# Side-chain swaps in a minibinder against a Bacteroidota cupin protein

The target was an (S)-ureidoglycine aminohydrolase cupin domain-containing protein from Bacteroidota.

Target sequence: MNKIFINKNIDAEKLDKIKKWPIWEKDVSHFSISYEYTEECYIIEGRVMIECEGEIYHLEPGDFVRIDKGLSCIWDIKEKVRKYYDYIK

Its site was formed largely by strands carrying the aromatic residues W24, F31, Y35, Y85 and Y87, with P22, E36, Y37 and K89 in adjoining loops. The binder was a helical minibinder of 76 residues.

Starting binder: SAMERLLRKFERFLRRYRASSDSARRERLVEQMRDEIRDYMRRNGISDVREARRRFQNEFPQNHQMGIHEVFKDLD

A model of the two together, with the target as the first chain:
Amino acid sequence: MNKIFINKNIDAEKLDKIKKWPIWEKDVSHFSISYEYTEECYIIEGRVMIECEGEIYHLEPGDFVRIDKGLSCIWDIKEKVRKYYDYIK
Amino acid sequence: SAMERLLRKFERFLRRYRASSDSARRERLVEQMRDEIRDYMRRNGISDVREARRRFQNEFPQNHQMGIHEVFKDLD
């Protein structure tokens, strides 16, 4: 099944690769998104709640997150978020 | 303004991109849009692609961010 996966302990080698990804920022906000592509992101700062298909996930700095394409999610940004992000077709 | 025209071109690109399932056509659309951004940057003395990317990120809603990523990832 399509899922959100959170890894709180990515290793330094992976993080070095992720740090080459672009940065996205967003202030406190609330929005919906339907994932046409899988997103991978690493939370640099902020506090976010994501609701996907009845399940709730809390994201915080240091979290690596994969959100599978096909999911429809609600993002509730509680504190301004900064993240490295990439999309996988 | 020149930036406003570029942003409208991106919105048209994204509609065409999403309307096509052909990977070769999608690749051509992306490269054409990249060329438009490169031309804009050259004409306006912008040397840092991150400045242009940030403006696009702030201008468009969340459903456009995948397209912005696609267009900007090979400009650097």

All structures and binding effects described here were computed, not measured. Each variant made one swap in the parent, the best binder up to that point, and was compared with it.

## H69→W

Predicted affinity increased with H69→W, in the binder's fourth helix. Histidine had packed against target P22, Y85, D86 and Y87. Tryptophan gave up the P22 and D86 packing but reached Y37, stayed against Y85 and Y87, and preserved a hydrogen bond to D86. Binder Q65 also settled against target W24 and Y85. The indole probably suited this tyrosine-rich patch by offering a broader ring that could still donate a hydrogen bond. W69 was carried forward.

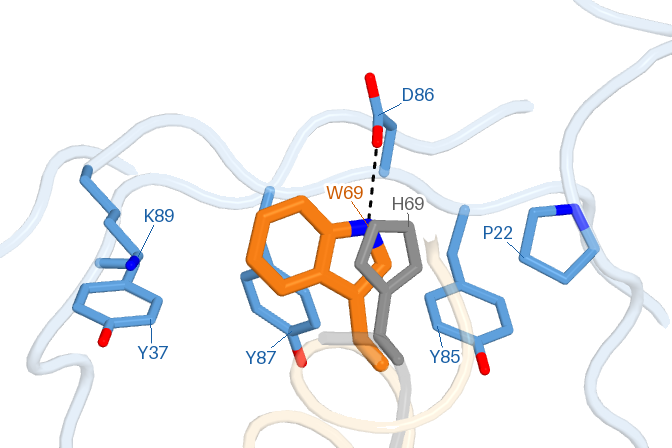
H69→W beside target Y37, Y85, D86 and Y87, with the old side chain gray, the new one orange and target residues blue. These views use one predicted model apiece and draw its polar contacts as dashes; the text follows the consensus of the predictions, so the two can differ.

## Q65→W

The Q65→W variant, one turn earlier in that helix, underperformed in silico. Glutamine had lain against target W24 and Y85 and hydrogen-bonded to Y87. Tryptophan packed on W24 and F31 but left both tyrosines, and binder Q62 lost touch with W24. The new aromatic contact apparently did not repay these losses.

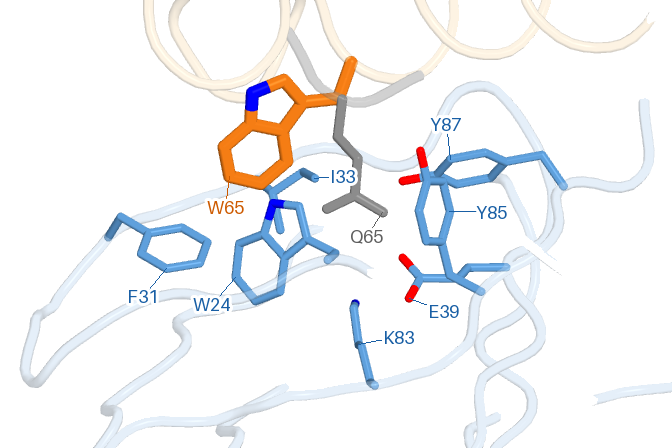
Q65→W with target W24, F31, Y85 and Y87.

## Q65→T

Q65→T was expected to reduce affinity greatly. No reliable bound structure emerged, so its contacts could not be read. Short, β-branched threonine may have lacked glutamine's reach toward the target tyrosines, and it is also less favorable in helices.

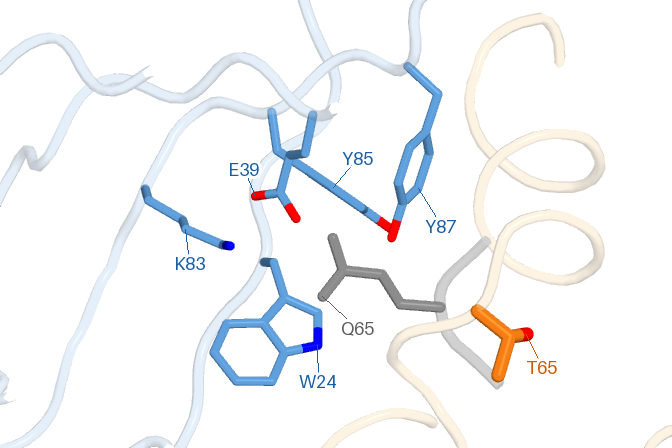
Q65→T near target W24, Y85 and Y87.

## Q57→T

Predicted binding was reduced by Q57→T, in the third helix. The glutamine amide had hydrogen-bonded to target Y85 and the backbone of I23, whereas threonine only grazed W24 and E25. Although polar, it was probably too short to reach the same partners.

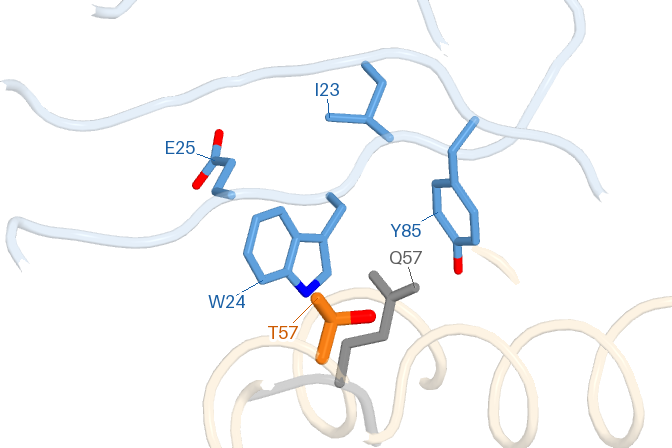
Q57→T among target I23, W24, E25 and Y85.

## E70→W

In the fourth helix, E70→W was predicted to destabilize the complex severely. Glutamate had formed a salt bridge with target K89 and a hydrogen bond with Y37. The variant could not be placed on the target with confidence, plausibly because a bulky, neutral indole could not replace the carboxylate.

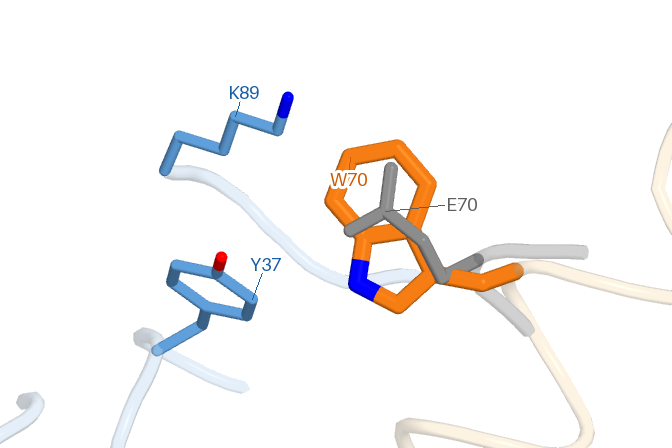
E70→W beside target Y37 and K89.

## Q65→Y

With Q65→Y, predicted affinity decreased. Tyrosine packed against target W24 and hydrogen-bonded to it, but abandoned glutamine's contacts with Y85 and Y87. Together with the tryptophan and threonine results, this suggested that position 65 needed a slender, flexible polar side chain able to engage those tyrosines.

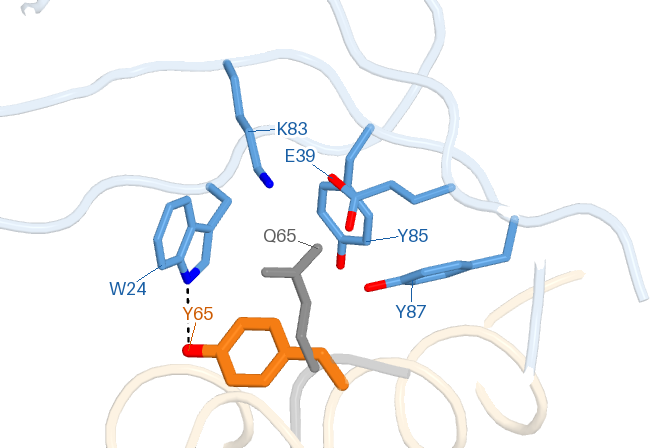
Q65→Y with target W24, Y85 and Y87.

## E70→Y

E70→Y underperformed the parent in silico. Tyrosine lay against target K89 and hydrogen-bonded to it, but the salt bridge and the bond to Y37 disappeared. Its hydroxyl may explain why it fared less poorly than tryptophan, though neither ring supplied a negative charge.

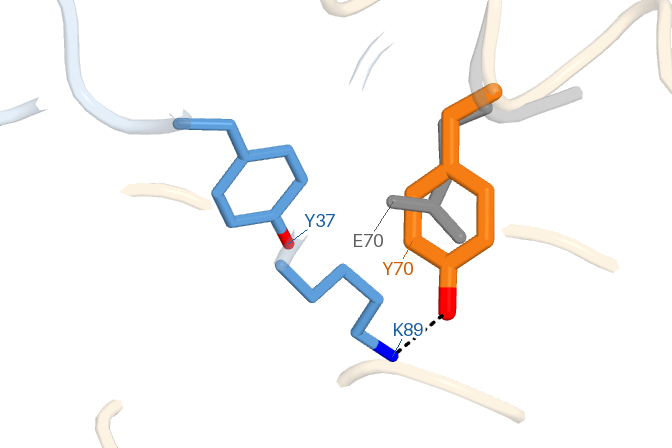
E70→Y next to target Y37 and K89.

## F60→L

Predicted binding was improved by F60→L, in the loop between the third and fourth helices. Neither side chain touched the target consistently, so direct contacts did not explain the gain. Elsewhere, binder N63 gained a hydrogen bond to the backbone of target S34, binder R18 replaced R26 as the salt-bridge partner of target E36, and binder Q65 stopped packing on Y85. The smaller leucine may have let the fourth helix sit differently. L60 joined W69 in the parent.

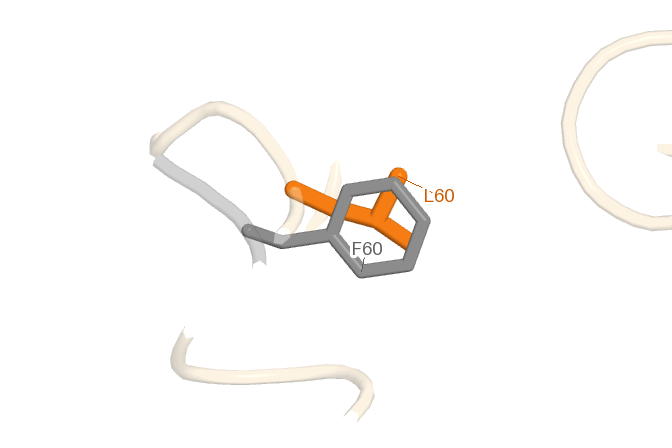
F60→L, with no target residue near enough to be drawn.

## R18→W

R18→W, in the first helix, left predicted binding essentially unchanged. Arginine's salt bridge with target E36 gave way to tryptophan packing against E36 and Y37. The two kinds of contact may have been of similar value here. The parent kept R18.

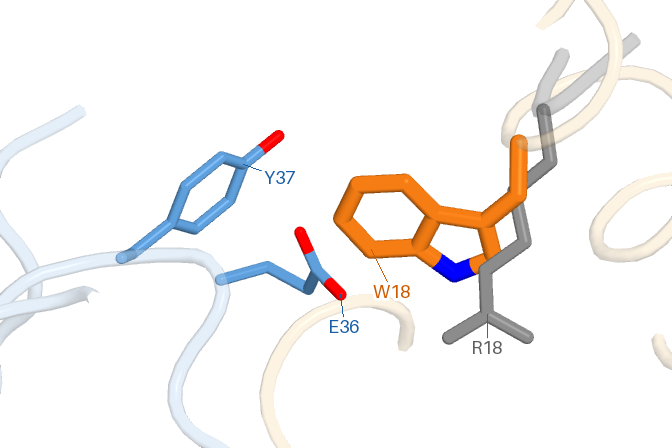
R18→W beside target E36 and Y37.

## E70→W in the L60 background

Repeated on the updated parent, E70→W was again expected to reduce affinity sharply. Glutamate had bonded to target Y37 while packing and pairing its charge with K89, and the variant yielded no dependable complex. The loop swap had apparently not relaxed the preference for a carboxylate.

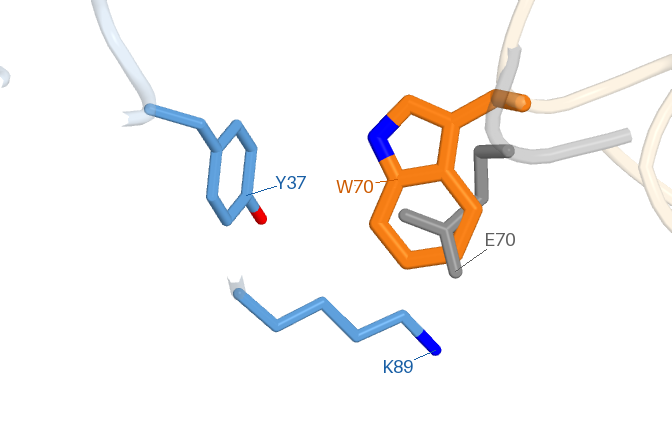
E70→W in the L60 background, with target Y37 and K89.

## M66→L

Predicted affinity decreased steeply with M66→L, in the fourth helix. Methionine had stretched across target I33, Y35, E36, Y37 and Y87, but leucine missed I33 and Y35. Binder N63 also lost its bond to the S34 backbone, and binder W69 its packing on Y37. Both residues are hydrophobic, so shape was the likely cause: branched leucine could not follow the surface as the longer, flexible methionine did.

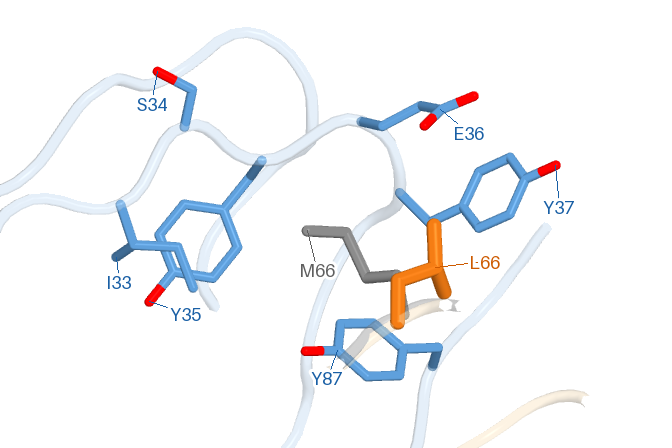
M66→L among target I33, Y35, E36, Y37 and Y87.

## W69→H

The reversion W69→H was predicted to destabilize the complex strongly. Histidine retained the hydrogen bond to target D86 and the packing on Y85 and Y87, but missed Y37 and K89, which tryptophan had covered. Binder E70 lost its bond to Y37, and binder K73 came close to the like charge of target K89. With the D86 bond common to both, tryptophan's advantage probably lay in its size.

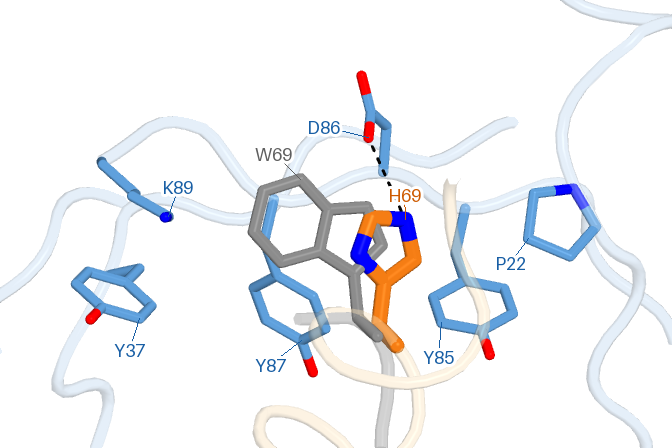
W69→H with target Y37, Y85, D86, Y87 and K89.

## Q57→K

Q57→K underperformed by a wide margin in silico, giving no trustworthy binding arrangement. Glutamine had packed on target W24 and Y85 while bonding to Y85 and the I23 backbone. Lysine cannot accept hydrogen bonds as an amide does, and its charge may have been costly to bury.

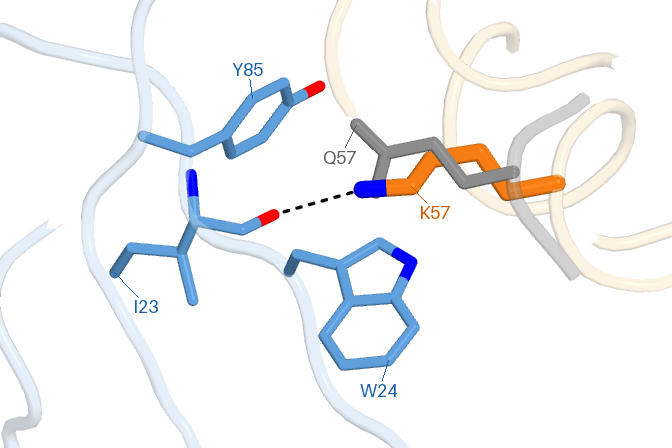
Q57→K near target I23, W24 and Y85.

## Q57→L

Predicted binding was also reduced with Q57→L. Leucine stayed against target W24 but lost the Y85 packing and the hydrogen bonds to Y85 and I23. Across threonine, lysine and leucine, the simplest inference was that this position needed both glutamine's reach and its neutral amide.

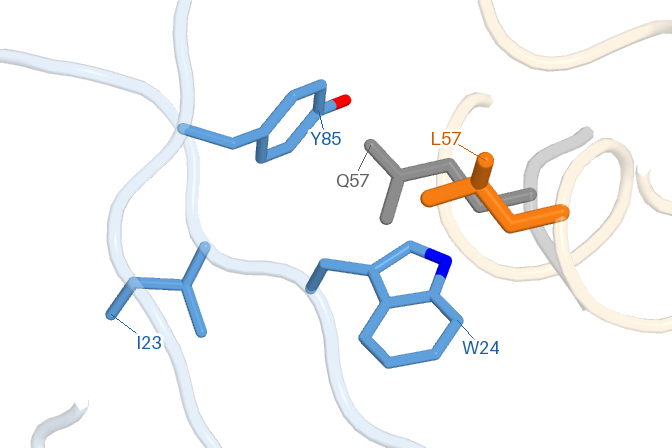
Q57→L beside target I23, W24 and Y85.

## Q62→V

Q62→V, early in the fourth helix, was expected to enhance affinity greatly. Glutamine had packed only on target F31, whereas valine nestled against K26, F31 and I33. Binder N63 gained packing on I33, and binder Q65 both packed and hydrogen-bonded with Y85. A compact nonpolar group probably matched the ring of F31, the side chain of I33 and the hydrocarbon stem of K26, and let its neighbors fit more closely. V62 was carried forward.

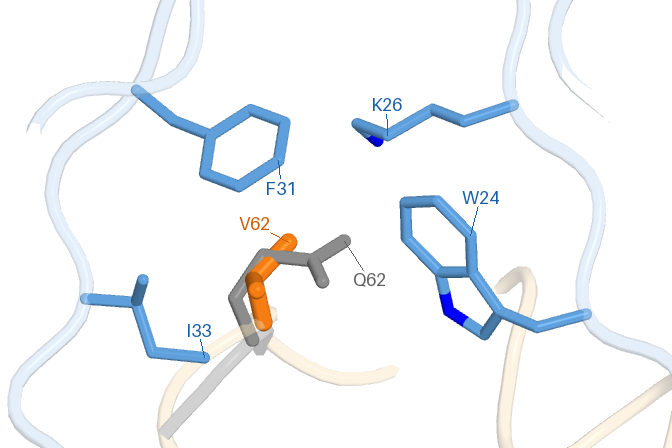
Q62→V among target W24, K26, F31 and I33.

## R53→P

R53→P, in the third helix, brought a large decrease in predicted affinity. Arginine had rested on target P22, while proline made no lasting contact. Binder R18 lost its salt bridge to E36, Q57 its packing on Y85, and N63 its packing on I33. Proline lacks the backbone NH used in helical hydrogen bonding, so distortion of the helix may have mattered as much as losing arginine.

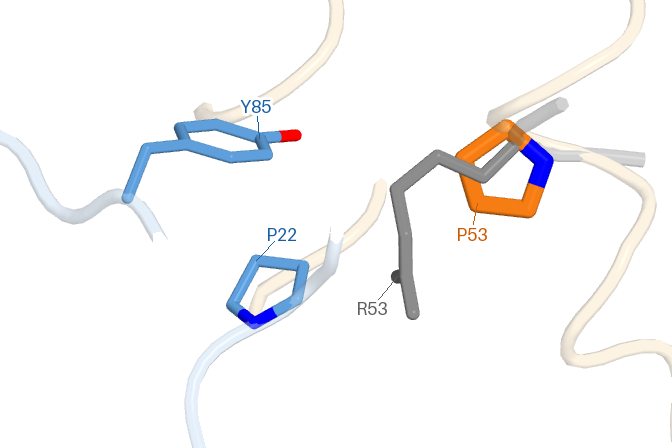
R53→P with target P22 and Y85.

## The resulting binder

The best design combined H69→W, F60→L and Q62→V. It far outperformed the starting binder in silico, and its interface was modelled with confidence.

Final binder: SAMERLLRKFERFLRRYRASSDSARRERLVEQMRDEIRDYMRRNGISDVREARRRFQNELPVNHQMGIWEVFKDLD

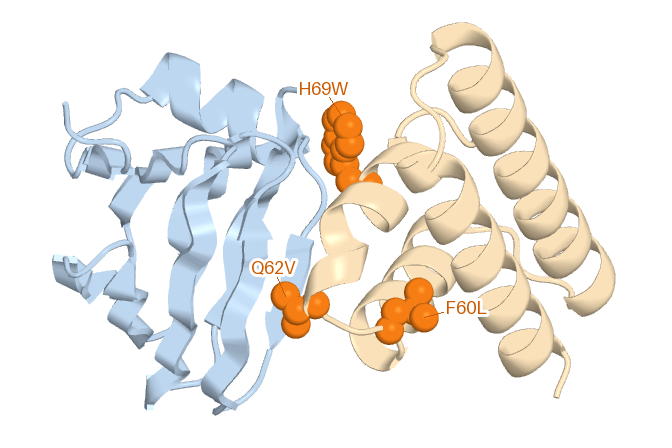
The whole final complex, with the target pale blue, the binder pale orange and the side chains that differ from the start as orange spheres.

## What the predictions favor on this target

The binder's fourth helix carried most of the modelled interface. The predictions favored a compact hydrophobe at 62 against target K26, F31 and I33, a flexible methionine at 66 spanning I33 to Y87, and a broad tryptophan at 69 over Y37, Y85 and Y87.

Around this packing, they favored glutamine at 57 for target Y85 and the I23 backbone, glutamine at 65 for Y85 and Y87, and glutamate at 70 for Y37 and K89. Binder N63 bonded to the backbone of target S32 and S34, and binder Y17 to Y37 and K89, though neither was varied. Position 18 accepted arginine or tryptophan, and leucine was preferred to phenylalanine at 60, probably indirectly.

The swaps to avoid were aromatic rings at 65 or 70, threonine at 57 or 65, lysine or leucine at 57, leucine at 66, histidine at 69 and proline at 53. Overall, the predictions favored closely fitted packing that left the amide and carboxylate contacts intact.